Interviewer: The target is the dirigent protein from Dorcoceras hygrometricum: MMGKPDMSKSFLIYSLIFVAAISGAFAKTGASKDPEPVDKWFAGLKKSLVPKFKFIEIYIQDIRGAANQTVWLVAQSNISATSPTFFGQVYLADNILTTTPKFESTRLGRAQGFGAFSDLEVPALFYSWILAFTSGEYKGSTLSISGRNQVLDYSSEFSIVGGTGHFRMASGIAIGANFLPRDARGIAVLKYTLYFTYY

The starting nanobody, numbered sequentially, is: EVKLVESGGGLVQPGGSLRLSCAASGSIFRFKNMGWYRQTPGKQRDLVADINYNGRTFYGDSVKGRFTISRDNTKNTVYLQMNSLKPEDTAVYYCYGFTIADELYWGQGTQVTVSS

Structure prediction before any mutation:
């Protein structure tokens, strides 16, 4: 049984680094509006095809090796145990979205989906996942994200390939970065910067 | 079997320097993160320093500016250069590493003692 370092002091060190990360976050909390009904939205779209532009910074709390972990190994190949790239391992995640790198900051929703180690020679995950907004001004909406994460890189670029609710027909880019290393609580912090259009 | 093997601990006077090393042996995996925690008796482990595979570093506040972490990816080895040592730095220093699948490994620890 692996011993865990005490997480409380690591959290304090972690908190001191984050001051500049708040800019561009969804700090404002107000009553959300339900997305327009699909028929009415589509009728309006047919009258005007003018894209809206959006920039969003969010943080993902990735919890592993703890009782409250949010990432789980759900499948593997018979070769995974001897593969230097963990080829064939599949992880399912239900990670917490926050407005700042701090775990206790305002929760925006969940990042849900899977990653599979899918390259025999390079440690890289194929990701297919969504951002599900459960609070704030975009409550009830999703963004769909797909791409390749070379896990040894600081950051990776992903495609935003769709959305629902407020973000119908979303298209764009997501930059994911390993913002803070995993601490004693088992929490690593990922920063996602989203650049997309929608209608 | 993957082992993390530490070296370089010992006794040093205040204001002195030590260099810790930690080598991963038996691993077919590359380590995404490597670093150091330290522990004094009766207290919780404190993060000292962390380094990603790409060389991005993170330091605990009490060591920032005095300690430097580095790594050699071809040797699966991490180093901690500890300068301007204080009696408060006296602790057991534990090397750690996270694999690309976020599996955590610990070294057995090496004693660092700073005293007159």
């Amino acid at each position: 049984m692996m011993g865990k370092p005490d997480m409380s002091k690591s959290f304090l060190i972690y908190s001191l680094i984050f001051v500049a990360a708040i800019s561009g976050a969804f700090a404002k909390t107000g009553a959300s509006k339900d997305p327009e009904p699909v028929d009415k939205w589509f009728a309006g779209l047919k009258k005007s095809l003018v894209p809206k532009f959006k920039f969003i910074e969010i943080y993902i709390q990735d919890i592993r090796g703890a009782a409250n972990q949010t990432v789980w190994l759900v499948a593997q190949s018979n070769i995974s145990a001897t593969s230097p790239t963990f080829f064939g391992q599949v992880y399912l995640a239900d990670n917490i979205l926050t407005t700042t790198p701090k775990f206790e900051s305002t929760r925006l929703g969940r990042a849900q989906g899977f990653g599979a180690f899918s390259d025999l020679e390079v440690p890289a995950l194929f990701y297919s996942w969504i951002l599900a907004f459960t609070s704030g001004e975009y409550k009830g909406s999703t963004l769909s994200i797909s791409g390749r994460n070379q896990v040894l890189d600081y950051s990776s670029e992903f495609s935003i390939v769709g959305g629902t609710g407020h973000f119908r027909m979303a298209s764009g880019i997501a930059i994911g970065a390993n913002f803070l290393p995993r601490d004693a609580r088992g929490i690593a912090v990922l920063k996602y910067t989203l650049y997309f259009t929608y209608y | 079997e993957v082992k993390l093997v530490e070296s370089g601990g010992g006794l040093v006077q205040p204001g002195g320097s030590l260099r810790l090393s930690c080598a991963a042996s038996g691993s077919i995996f590359r380590f995404k993160n490597m670093g150091w925690y330290r522990q004094t008796p009766g207290k919780q482990r404190d993060l000292v320093a962390d380094i990603n595979y790409n060389g991005r570093t993170f330091y605990g506040d009490s060591v920032k500016g005095r300690f430097t972490i580095s790594r050699d990816n071809t040797k699966n080895t991490v180093y901690l250069q500890m300068n301007s040592l204080k009696p408060e730095d006296t602790a057991v220093y534990y090397c750690y590493g996270f694999t690309i699948a976020d599996e955590l490994y610990w070294g057995q620890g090496t004693q660092v003692t700073v005293s007159s």

Designer: All structures and binding outcomes here are computational predictions, and none has been measured.

Interviewer: What does Asp102Asn do in the binder's CDR3?

Designer: Computed binding goes down. Asp102 forms salt bridges with the target's Arg64 and Arg182. In a shifted pose, Asn still touches Arg64 and hydrogen-bonds to Arg182, but it is neutral, so these arginines probably favor a negative partner.

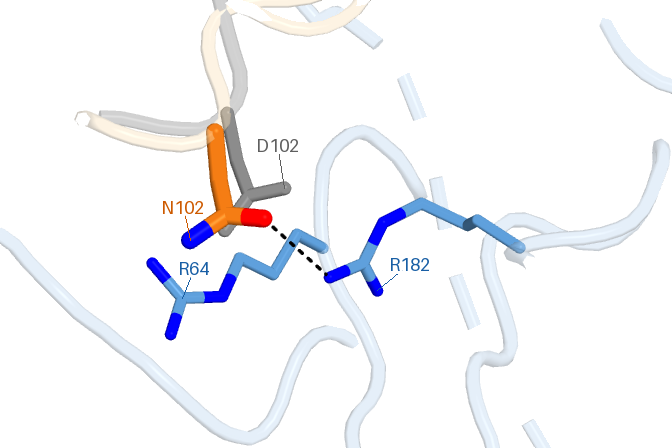
Asp102Asn beside target Arg64 and Arg182, with the old side chain gray, the new one orange and target residues blue. Only one of the repeated predictions is pictured each time, with dashes for its possible hydrogen bonds; a bond that most other predictions lack is treated as absent in the text.

Interviewer: And Thr99Asp, in the same loop?

Designer: Predicted affinity increases, making this the working design. Thr only grazes the target's Phe86, whereas Asp rests against it. The pose shifts, and binder Ala101 gains a backbone hydrogen bond to target Arg64 and packing against Tyr91. A better-seated loop may outweigh the contacts lost elsewhere.

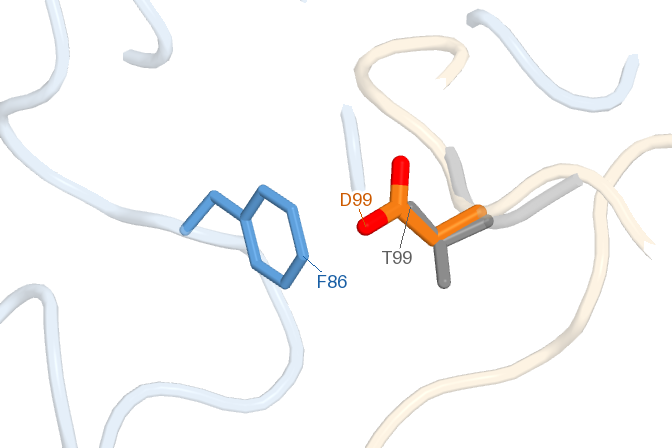
Thr99Asp with target Phe86.

Interviewer: What about Phe29Met in CDR1?

Designer: The modelled interaction gets much weaker. Phe29 lies against the target's Phe86, while Met finds no stable contact, and binder Ile28 and Arg30 lose contacts too. A flexible chain seems a poor substitute for a flat ring here.

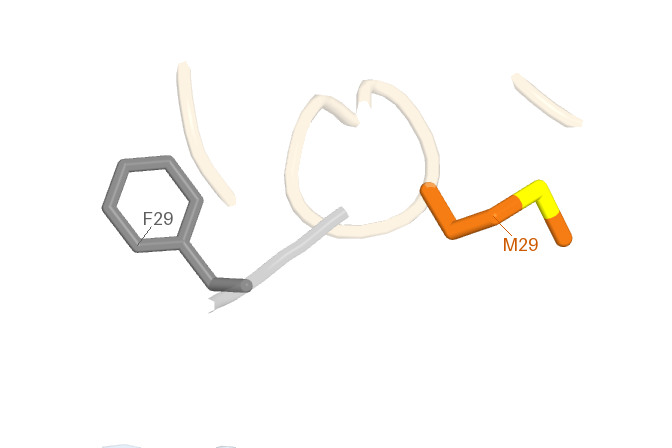
Phe29Met, with the old binder overlaid on the new pose and no target residue near enough to draw.

Interviewer: How does Ile100Phe fare in CDR3?

Designer: Predicted binding is greatly reduced. Ile100 sits in a largely hydrophobic patch of the target: Thr85, Phe86, Phe117, Pro123 and Val151. Phe trades Thr85 for Leu152, but the binder moves and loses contacts in CDR1 and CDR2. The ring is probably too bulky.

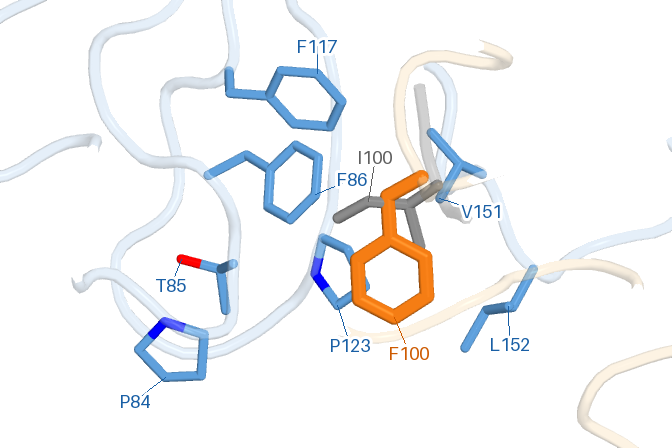
Ile100Phe among target Pro84, Thr85, Phe86, Phe117, Pro123, Val151 and Leu152.

Interviewer: What happens with Phe98Glu, also in CDR3?

Designer: Computed binding goes up, and the mutation joins the working design. Phe packs against the target's Arg182, whereas Glu forms a salt bridge with it, plausibly a better match for a positive side chain. The binder's framework Tyr37 also gains a hydrogen bond to that arginine's backbone.

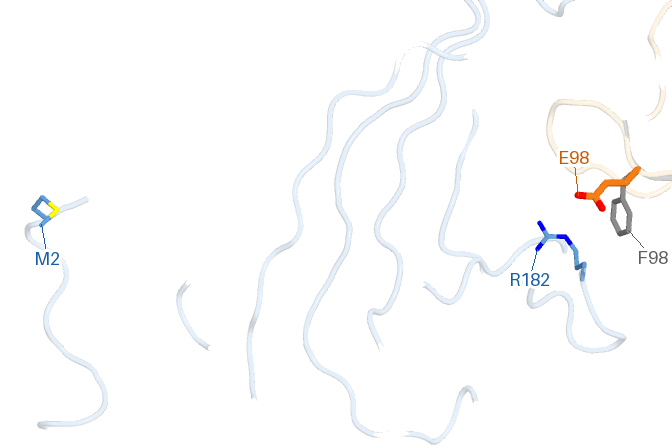
Phe98Glu with target Met2 and Arg182.

Interviewer: And Asn54Gln in CDR2?

Designer: Predicted binding is improved, so this is carried forward too. Asn hydrogen-bonds to the target's Asp153 and the backbone of Leu152. Gln keeps the Asp153 bond, packs against that residue and bonds to the backbone of Tyr154 instead. Its extra methylene may let the amide fit this loop better.

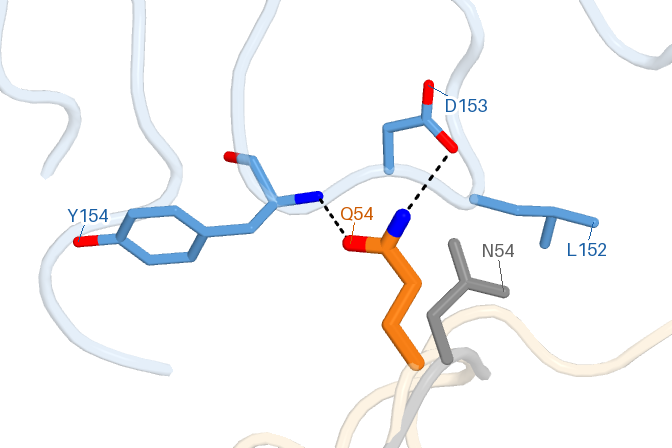
Asn54Gln beside target Leu152, Asp153 and Tyr154.

Interviewer: What does Asp99Trp do in CDR3?

Designer: Predicted affinity decreases sharply. Trp touches the target's Phe86, as Asp does, but the pose changes and binder Ile28 and Phe29 lose contacts with target Thr82, Pro84 and Phe86. The large ring may displace CDR1.

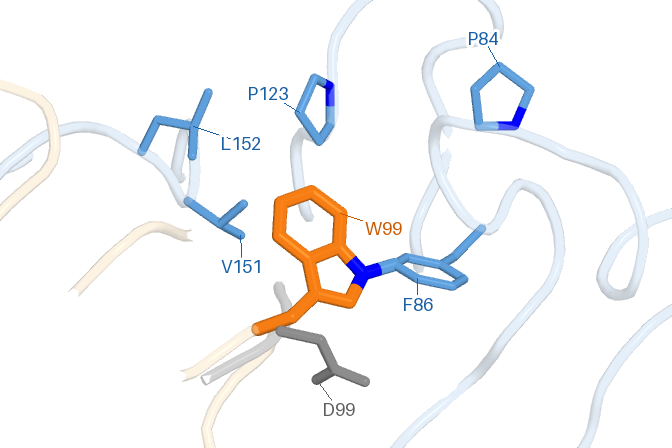
Asp99Trp with target Pro84, Phe86, Pro123, Val151 and Leu152.

Interviewer: How about Ile100Leu next door?

Designer: Predicted binding is essentially unchanged, so Ile stays. Despite a shift in pose, Leu keeps all of Ile's target partners and adds Leu152. Set beside the Phe variant, this suggests the patch suits a medium-sized aliphatic side chain.

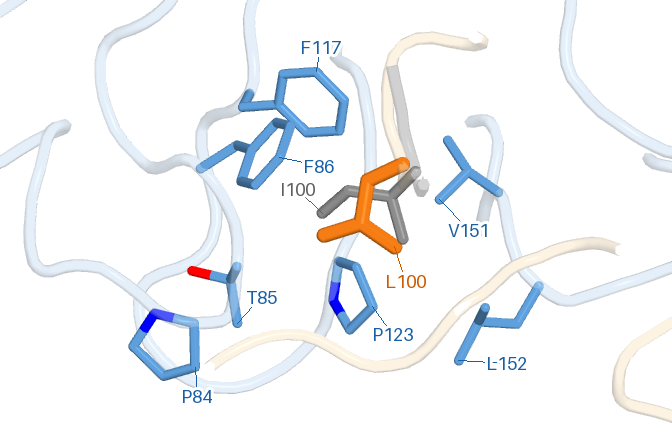
Ile100Leu among target Pro84, Thr85, Phe86, Phe117, Pro123, Val151 and Leu152.

Interviewer: What comes of Phe58Pro in CDR2?

Designer: The modelled interaction gets weaker. Phe58 covers the target's Leu180 and Pro181, while proline reaches only Pro181. Binder Tyr37 also loses its hydrogen bonds to the backbone of target Arg182 and Ala184. Either loss could contribute.

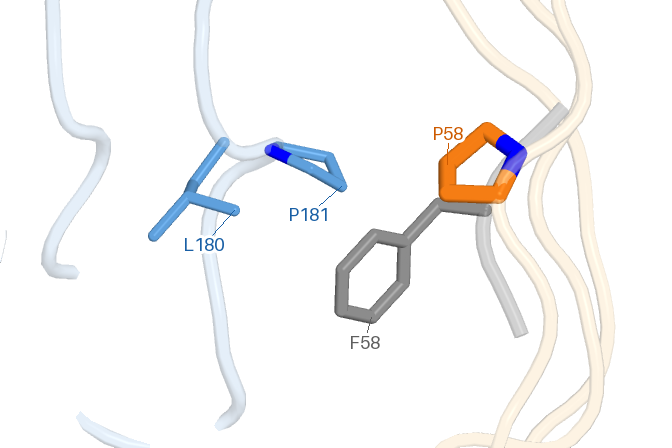
Phe58Pro beside target Leu180 and Pro181.

Interviewer: And Ala101Val in CDR3?

Designer: Computed binding goes down steeply. Val retains Ala's packing against the target's Phe86, Tyr91 and Phe117, but the backbone hydrogen bond to Arg64 disappears, and CDR1 loses touch with target Pro84. There seems to be little room for a branched side chain among those rings.

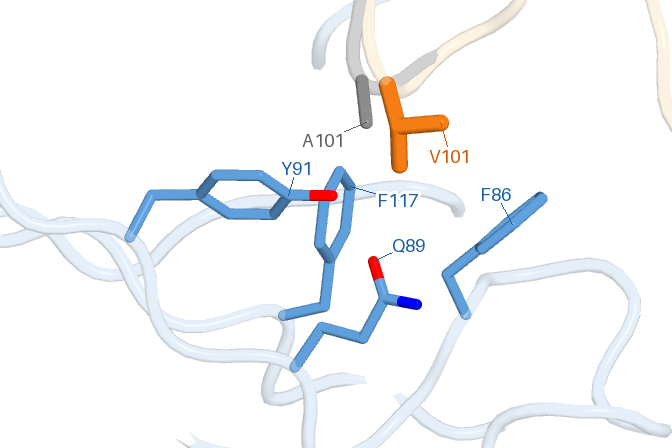
Ala101Val among target Phe86, Gln89, Tyr91 and Phe117.

Interviewer: Back in CDR2, what does Phe58Ala do?

Designer: Predicted affinity decreases. The pose shifts, and Ala, like proline, keeps the target's Pro181 but misses Leu180. That shared loss suggests the missing ring matters, beyond any backbone effect of proline.

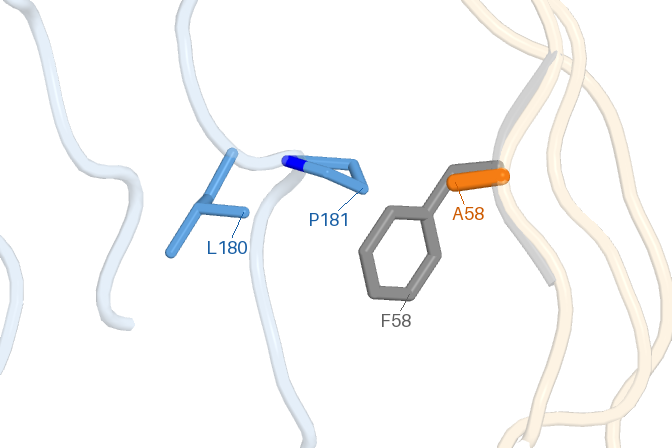
Phe58Ala beside target Leu180 and Pro181.

Interviewer: What about Phe29Leu in CDR1?

Designer: Predicted binding is reduced. Phe touches both Pro84 and Phe86 on the target, while Leu holds only Phe86. The binder shifts, and its Ile28 comes away from target Thr82 and Pro84. Together with the Met result, this implies that hydrophobicity alone cannot replace the ring.

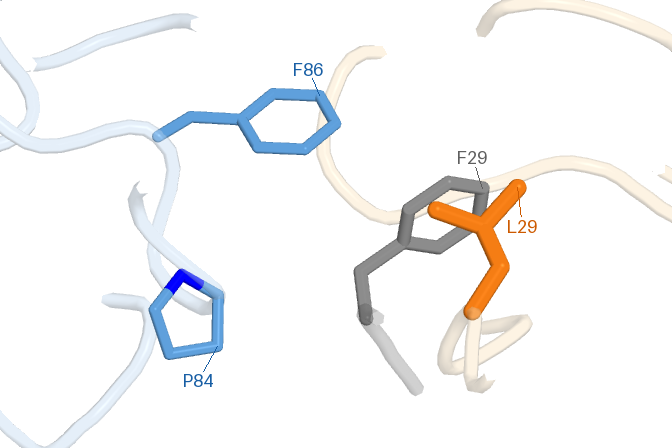
Phe29Leu with target Pro84 and Phe86.

Interviewer: How does Asp50Ala in CDR2 compare?

Designer: Computed binding stays about level, and the working design keeps Asp. Both side chains pack against the target's Pro181. Asp has no salt bridge to lose, so its charge appears dispensable.

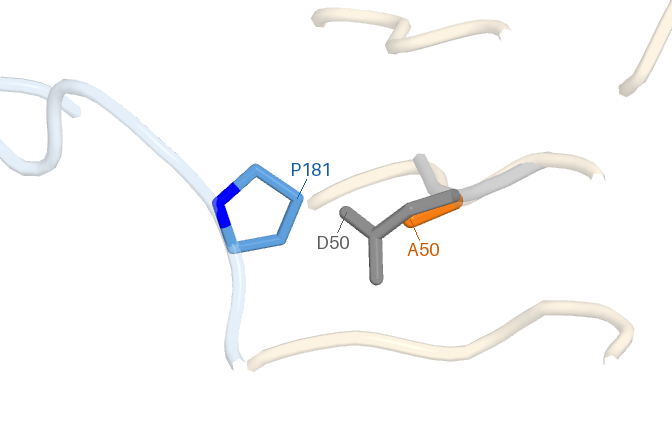
Asp50Ala beside target Pro181.

Interviewer: And Phe58Tyr, in the same region?

Designer: Predicted affinity holds steady, so Phe remains. Tyr covers the target's Leu180 and Pro181 just as Phe does, and its hydroxyl finds no new partner. Either ring seems to serve.

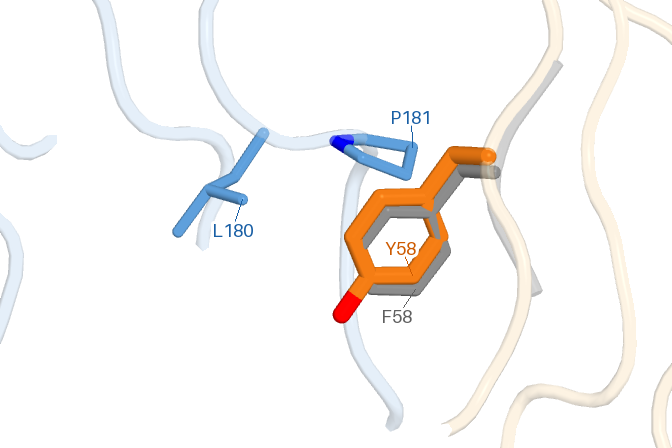
Phe58Tyr beside target Leu180 and Pro181.

Interviewer: What happens with Asn52Tyr in CDR2?

Designer: The modelled interaction gets weaker. Asn only brushes the target's Tyr154, whereas the new Tyr packs against Asn178. Binder Phe29 loses target Pro84, but the contacts don't clearly explain the decline.

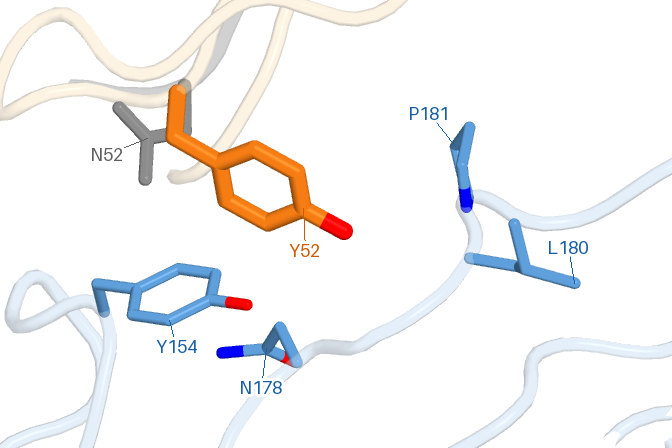
Asn52Tyr with target Tyr154, Asn178, Leu180 and Pro181.

Interviewer: What does Asp99Leu do in CDR3?

Designer: Computed binding goes down markedly. Leu fails to maintain Asp's contact with the target's Phe86. Binder Ala101 loses its packing against target Tyr91, and its backbone hydrogen bond moves from Arg64 to that tyrosine. As with Trp, a hydrophobic replacement seems to unsettle the neighbors.

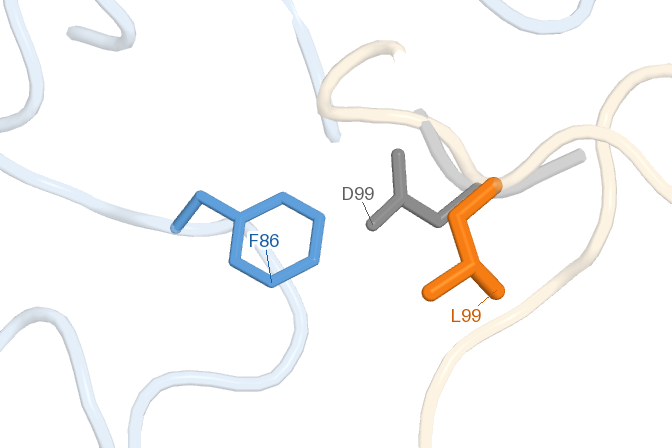
Asp99Leu with target Phe86.

Interviewer: And Asp99Asn?

Designer: Predicted binding is about the same, and Asp is retained. Asn preserves the contact with the target's Phe86. The compact, polar shape these two share therefore seems more important than charge, unlike at binder position 102.

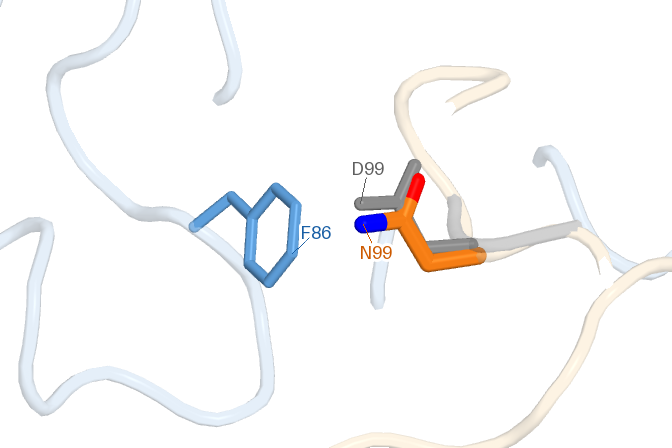
Asp99Asn with target Phe86.

Interviewer: Which design comes out best overall?

Designer: The one combining Thr99Asp, Phe98Glu and Asn54Gln. Its predicted binding is far better than the starting nanobody's, and its interface is modelled with confidence.

Its sequence is: EVKLVESGGGLVQPGGSLRLSCAASGSIFRFKNMGWYRQTPGKQRDLVADINYQGRTFYGDSVKGRFTISRDNTKNTVYLQMNSLKPEDTAVYYCYGEDIADELYWGQGTQVTVSS

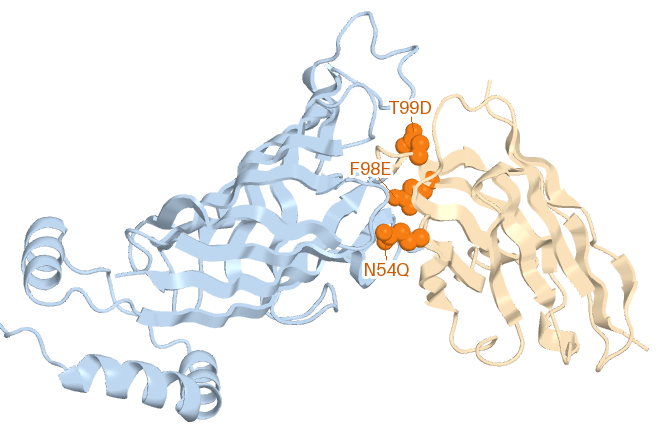
The whole final complex, with the target pale blue, the binder pale orange and side chains that differ from the start as orange spheres.

Interviewer: What does this target want from a binder?

Designer: The predictions favor a close fit around the target's Phe86. On the binder, that means Phe at 29, a compact polar Asp or Asn at 99, an aliphatic Ile or Leu at 100, and a small Ala at 101, whose backbone bonds to target Arg64.

They also favor acidic residues near the target's arginines. Binder Asp102 pairs with Arg64 and Arg182. Glu at 98 improves predicted binding too, although its salt bridge to Arg182 comes and goes between variants and is not a steady contact in the final model.

In CDR2, they favor Gln at 54 for hydrogen bonds to target Asp153 and Tyr154, and Phe or Tyr at 58 to cover target Leu180 and Pro181. Binder position 50 tolerates Ala.

The changes to avoid, by these predictions, are removing the ring at 29 or 58, neutralizing 102, putting a large hydrophobic residue at 99, and adding bulk at 52, 100 or 101.